User: My target is an Mce-associated membrane protein from Crossiella.

Target sequence: MKTVLYGLVAVALVAAGWFGWGWWLASGDPDLRQGVERDAALAAGQRAVVELNTLDHREVEAGLARWREVATGTLLDELAQNREQHARDIKAARTATTARLLSAALTTVDGHAGAATLIAAVEVTVARDGAQPSTQRSRLSAELTRTAAGWRVGRLQTMGVGGP

Starting minibinder: SEELKELRAEDKELGKIIGKKQKLIDEKSANPKDEGDEAKIGIASLILNFLIFFRQELREQIKELENQ

In silico complex, binder last:
Amino acid sequence: MKTVLYGLVAVALVAAGWFGWGWWLASGDPDLRQGVERDAALAAGQRAVVELNTLDHREVEAGLARWREVATGTLLDELAQNREQHARDIKAARTATTARLLSAALTTVDGHAGAATLIAAVEVTVARDGAQPSTQRSRLSAELTRTAAGWRVGRLQTMGVGGP
Amino acid sequence: SEELKELRAEDKELGKIIGKKQKLIDEKSANPKDEGDEAKIGIASLILNFLIFFRQELREQIKELENQ
Repeated sequence: MKTVLYGLVAVALVAAGWFGWGWWLASGDPDLRQGVERDAALAAGQRAVVELNTLDHREVEAGLARWREVATGTLLDELAQNREQHARDIKAARTATTARLLSAALTTVDGHAGAATLIAAVEVTVARDGAQPSTQRSRLSAELTRTAAGWRVGRLQTMGVGGP
Repeated sequence: SEELKELRAEDKELGKIIGKKQKLIDEKSANPKDEGDEAKIGIASLILNFLIFFRQELREQIKELENQ
């Protein structure tokens, strides 16, 4: 009977230690950490969508390098593996664009998984030599992944103005 | 005018490039094989937007010259 009592006491002490440790860790400020991760993801996503809509045909390689800096995963692989094709396509545009963020929102944030989704509307100003600048709007969705270098875009989808 | 002729030729050539890129996007979107196809669609869509924005600007210039 005493052996069973010591066994029950030992189990109770281990359980108390386990729950006490877990409770102590949970007493940290998870709301502050979540807010910091959300703010970081939003800021990085906003910068990324502006950068991905900024292009100068006279400095295409520098522009593509900046696109690679905001990308990760298979998106980064595509930019690196097919660099020359993308450069040729961009040079065909023969223009310079700048972008201004109109609105952005995170639709999901999972700071634990290091994943977030951003939707954004961007105003793109198109400049052609000798012409008045014009503006166009673009809507896109970006899936963000946390990396050692910060939040980056792993998947990108543009949203059409209308259906098929 | 010689300028208008050149702009119209550029517009026609750009239309061919846009059409080919749009077709690529449509084909891969209908039956994506893997994550590589999704990445190709994403990048192609960004570049297509720049080509479309450029073509819209070109067409405005053509229209302006046609009204002179």

How does this design sit?

Model: Every structure and outcome here is computed, not measured. The binder's second helix supplies most of the interface, setting I43, L46, I47, F50 and F53 against a largely hydrophobic target surface. Around it, binder E10, K21, E38 and K40 form salt bridges with target R128, D89, R155 and E78, respectively. Each mutant is built on and compared with the incumbent, the best design so far.

User: If I drop L to F at position 46, am I missing a better binder?

Model: No, drop it; predicted binding declines sharply. Binder L46 nestles against target L52, W67 and L156, whereas the mutant cannot be placed reliably on the target. The ring is probably too bulky for that spot.

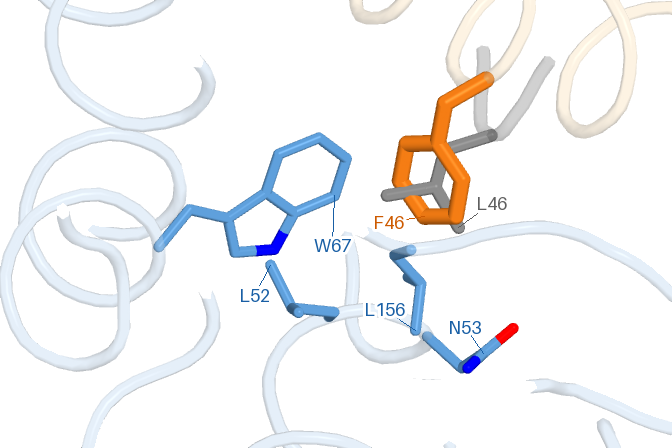
L to F at position 46 near target L52, W67 and L156, with the old side chain gray, the new one orange and target residues blue. Throughout, dashed lines are the polar contacts of just the one model drawn; some don't hold up in repeat predictions, and the text doesn't count them.

User: What is your verdict on K to H at position 21 with L to F at position 46: help, hindrance or neither?

Model: A large predicted hindrance. The incumbent's K21 pairs with target D89, but this mutant has no dependable placement to compare. The phenylalanine does similar damage alone, so little can be inferred about the histidine.

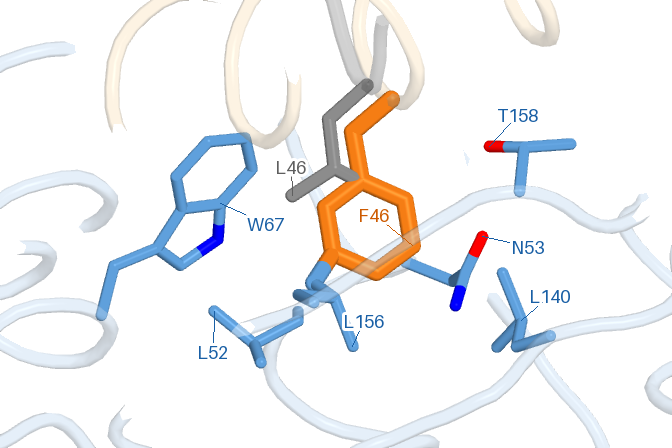
L to F at position 46, with target L52, W67, L140 and L156.

User: With L to V at position 14, would binding suffer?

Model: No, predicted binding improves greatly, and this becomes the incumbent. Binder L14 only grazes target A92, and the smaller valine makes no consistent contact. Elsewhere, binder A39, I47 and F50 gain target L75, W67 and I90, respectively, while F50 leaves target N53 and W67. The second helix may seat better, though local contacts don't explain the gain.

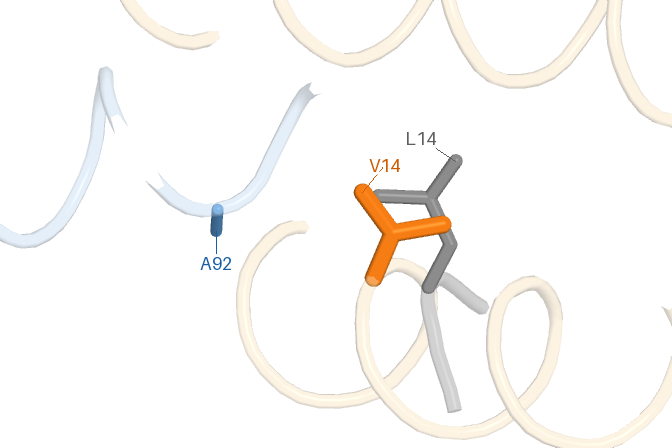
L to V at position 14, with target A92.

User: I need something at least as good as the incumbent. Does F to Y at position 54 clear that bar?

Model: Yes, it is predicted to match the incumbent, which stays. Both rings lie against target A93, R94 and T95. Tyrosine gives up target R128, which forms salt bridges with binder E57 and E64, perhaps in compensation.

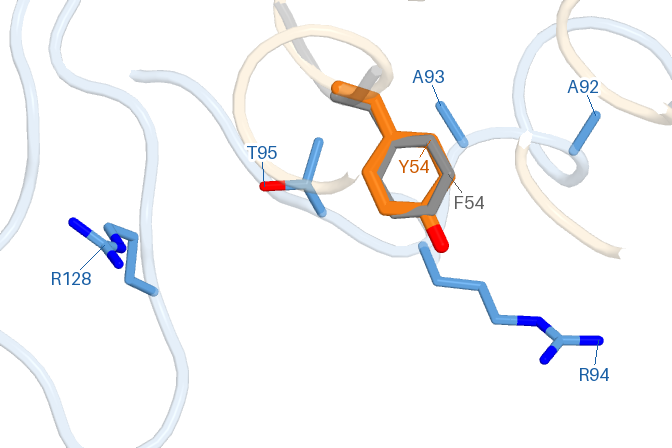
F to Y at position 54, with target A93, R94, T95 and R128.

User: Is binding preserved with E to K at position 57?

Model: Yes, essentially preserved in the prediction; the change isn't kept. Either side chain rests on target V126 and R128, while a hydrogen bond moves from target S134 to the backbone of Q132. This site seems to tolerate either charge.

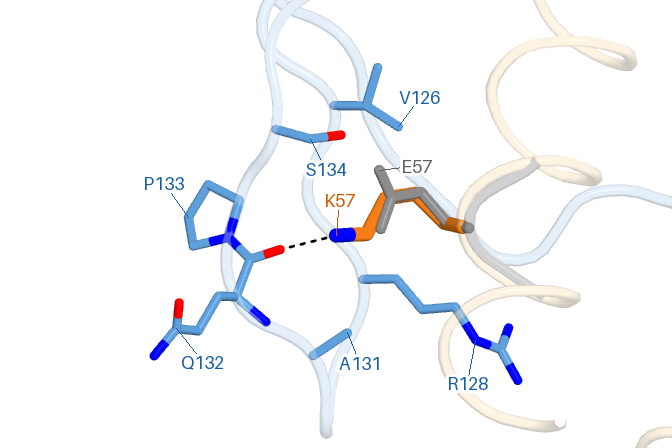
E to K at position 57, with target V126, R128, Q132 and S134.

User: After F to S at position 50, does the binder attach better?

Model: No, it is expected to attach less well. Binder F50 reaches target L55, I90, A93, T95, A96 and T97. Serine trades these for target V126, probably leaving a largely nonpolar pocket underfilled.

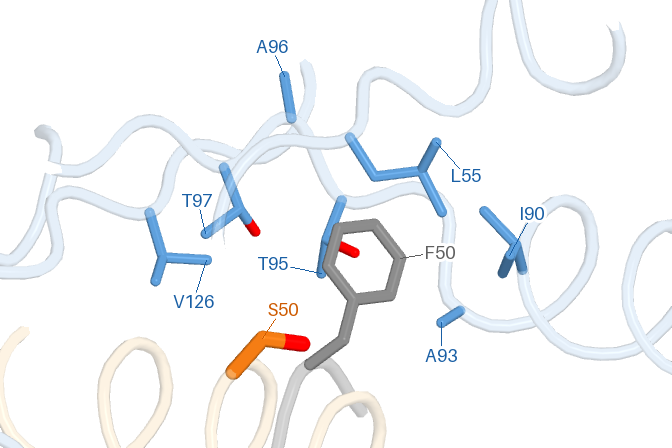
F to S at position 50, with target L55, I90, T97 and V126.

User: Would skipping E to D at position 38 with F to I at position 50 mean missing a better binder?

Model: No, skip it; modelled binding declines. Binder D38 keeps the salt bridge to target R155 but loses the packing. Binder I50 touches target L55 and W67, abandoning I90 and the stretch around T95. Losing the ring is a plausible cause, though neither change is isolated.

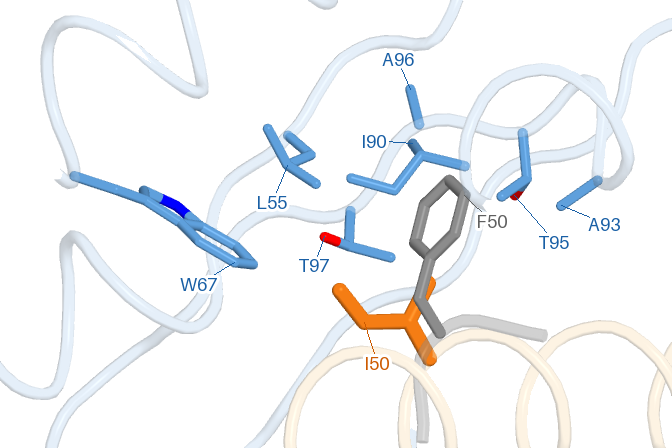
F to I at position 50, with target L55, W67, I90 and T95.

User: Are L to Y at position 7 and E to F at position 38 together a help, a hindrance or neither?

Model: A predicted help, and both enter the incumbent. Binder position 7 only brushes target R128 before and after. Binder F38 gives up the salt bridge to target R155 but still lies against it. Aromatic rings can pair favorably with arginine, yet neither change can take the credit alone.

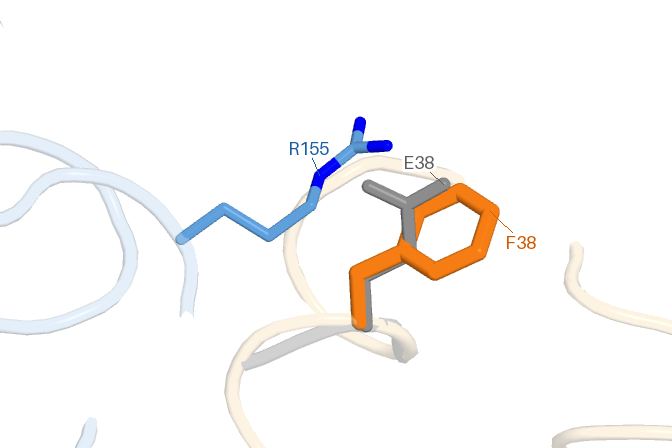
E to F at position 38, with target R155.

User: Would I to Q at position 47 make binding suffer?

Model: Yes, predicted binding suffers. Binder I47 fits against target W67, H86 and I90; glutamine merely skims target D89 and I90, and the binder shifts. A polar amide seems ill suited to this greasy patch.

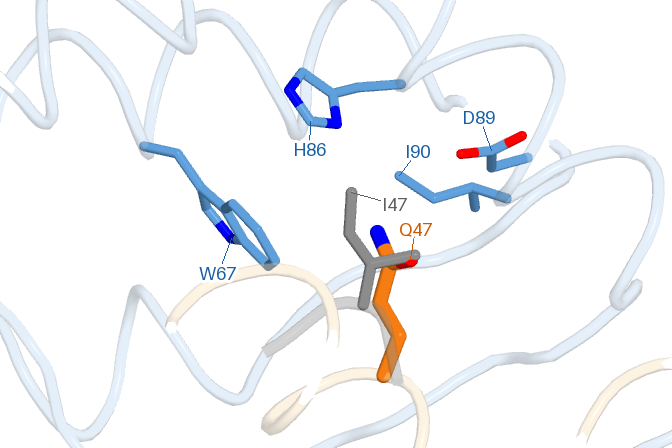
I to Q at position 47, with target W67, H86, D89 and I90.

User: Does N to T at position 49 with F to Y at position 50 at least equal the incumbent?

Model: Yes, it matches in predicted binding, without replacing it. Binder position 49 stays in marginal contact with target S138 and T158. Binder Y50 retains most of the phenylalanine's contacts and adds a hydrogen bond to the backbone of target T95, suggesting that the pocket accepts either ring.

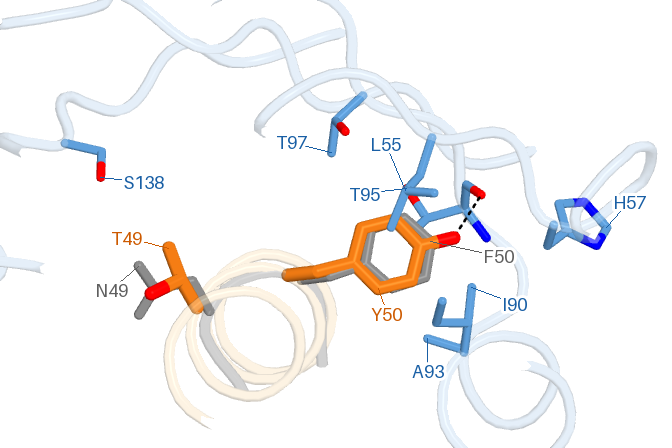
F to Y at position 50 and N to T at position 49, with target L55, I90, T95 and S138.

User: Does K to H at position 21, on its own, preserve binding?

Model: Yes, computed binding is essentially preserved, and the incumbent stands. A hydrogen bond replaces the salt bridge to target D89, which now pairs with binder K20. This points to binder F46 as the trouble in the earlier double mutant.

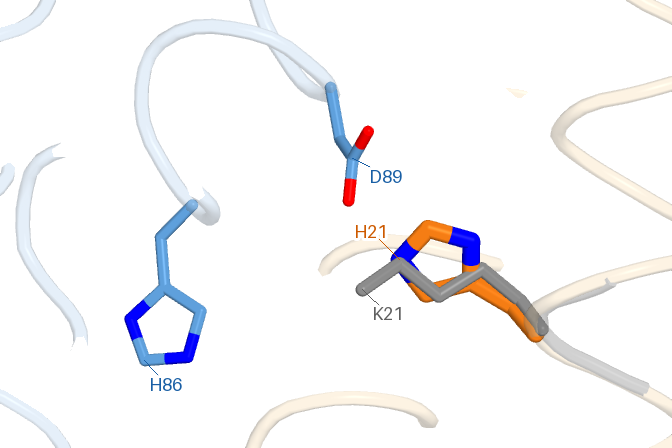
K to H at position 21, with target H86 and D89.

User: Does the binder attach better after G to K at position 36?

Model: No, it is predicted to attach about as before, so glycine stays. Binder G36 hardly reaches target T74, and lysine finds no lasting partner, presumably facing solvent.

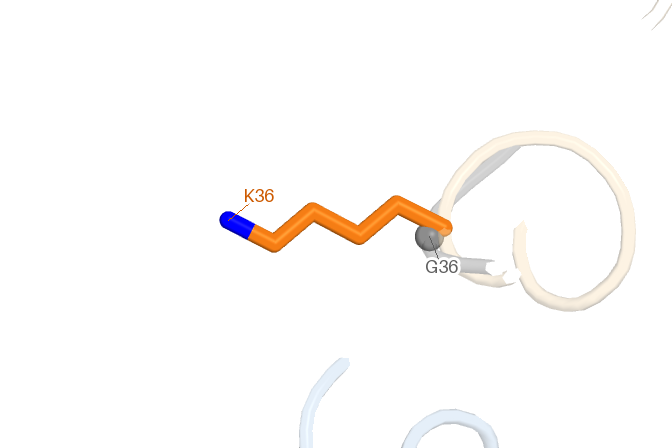
G to K at position 36, with no target residue near enough to draw.

User: I'm tempted to drop F to Y at position 38. Would I miss a better binder?

Model: No, predicted binding is about the same, and phenylalanine stays. Both rings lean on target R155, and the hydroxyl appears to add little.

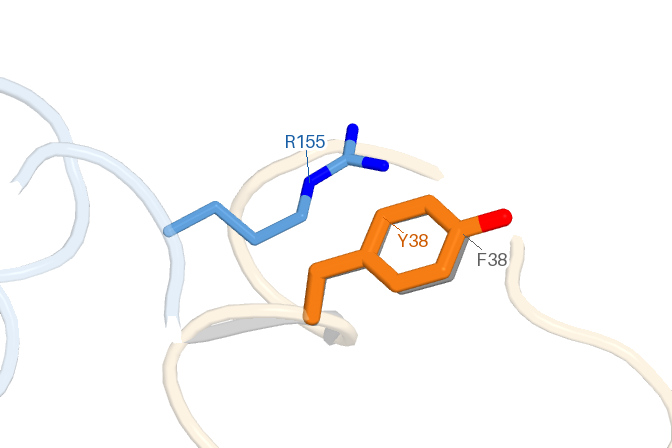
F to Y at position 38, with target R155.

User: Does F to N at position 50 help, hinder or do neither?

Model: It is a major hindrance to modelled binding. Asparagine keeps target T97 and picks up V126, but loses the ring's other partners, including L55 and I90, and the binder moves. Like serine, it is probably too small and polar.

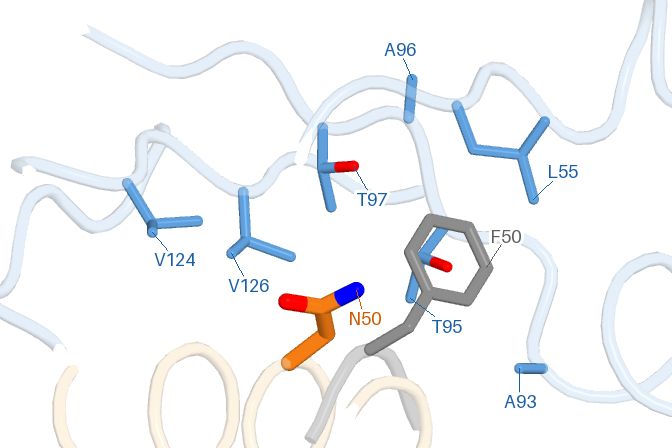
F to N at position 50, with target L55, T95, T97 and V126.

User: Would binding suffer from F to A at position 54?

Model: No, predicted binding improves, making this the incumbent. Binder F54 touches target A93, R94, T95 and R128; alanine keeps only T95. Binder E10 switches its salt bridge from target R94 to R128, while settling against R94 and hydrogen bonding to its backbone. Removing the ring may make room for this, which tyrosine would not.

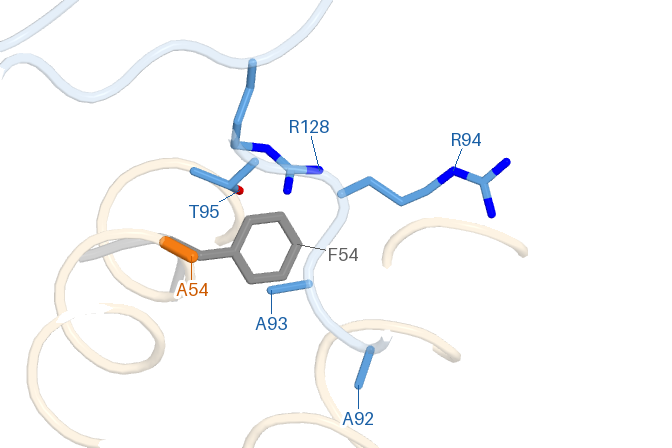
F to A at position 54, with target A93, R94, T95 and R128.

User: Does F to Q at position 50 clear the incumbent's bar?

Model: No, its predicted binding falls far short. Binder F50 now contacts target L55, I90, T95 and T97, and glutamine holds only T97. Binder I47 also loses target W67. A longer amide is apparently no substitute for the ring either.

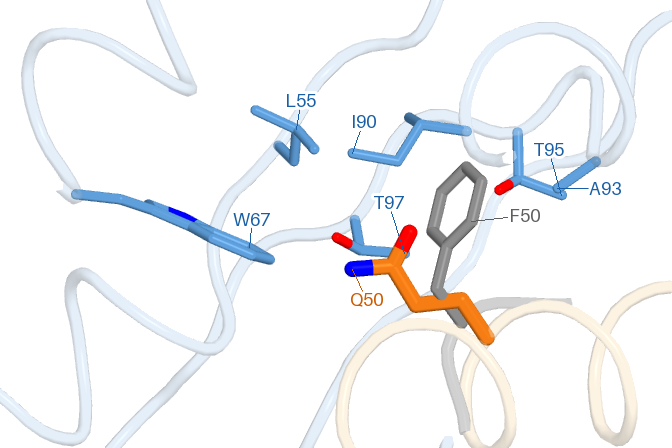
F to Q at position 50, with target L55, W67, I90, T95 and T97.

User: Which design comes out best?

Model: The one carrying L to Y at position 7, L to V at position 14, E to F at position 38 and F to A at position 54. It is predicted to bind far better than the start, with a confidently modelled interface.

Final sequence: SEELKEYRAEDKEVGKIIGKKQKLIDEKSANPKDEGDFAKIGIASLILNFLIFARQELREQIKELENQ

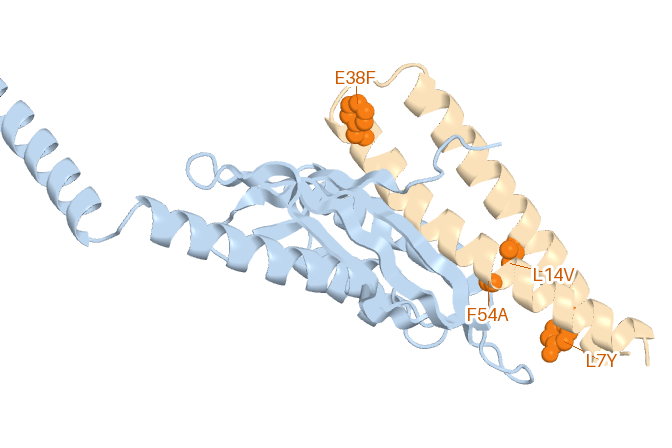
The final complex, with the target pale blue, the binder pale orange and side chains that differ from the start as orange spheres.

User: What does this target want from a binder?

Model: The predictions favor a closely fitted hydrophobic face on the binder's second helix: leucine at 46 against target L52, W67 and L156, isoleucine at 47 against target W67, H86 and I90, and an aromatic ring at 50 among target L55, I90, T95 and T97. Binder I43 and F53 extend that face, though neither is varied here.

Around it, they favor smaller side chains, valine at 14 and alanine at 54. A ring at 38 beside target R155 also fits, with its benefit seen only alongside tyrosine at 7. Binder positions 21, 36, 49 and 57 tolerate the changes tried. The predictions argue against phenylalanine at 46, glutamine at 47 and giving up the ring at 50, especially for an amide.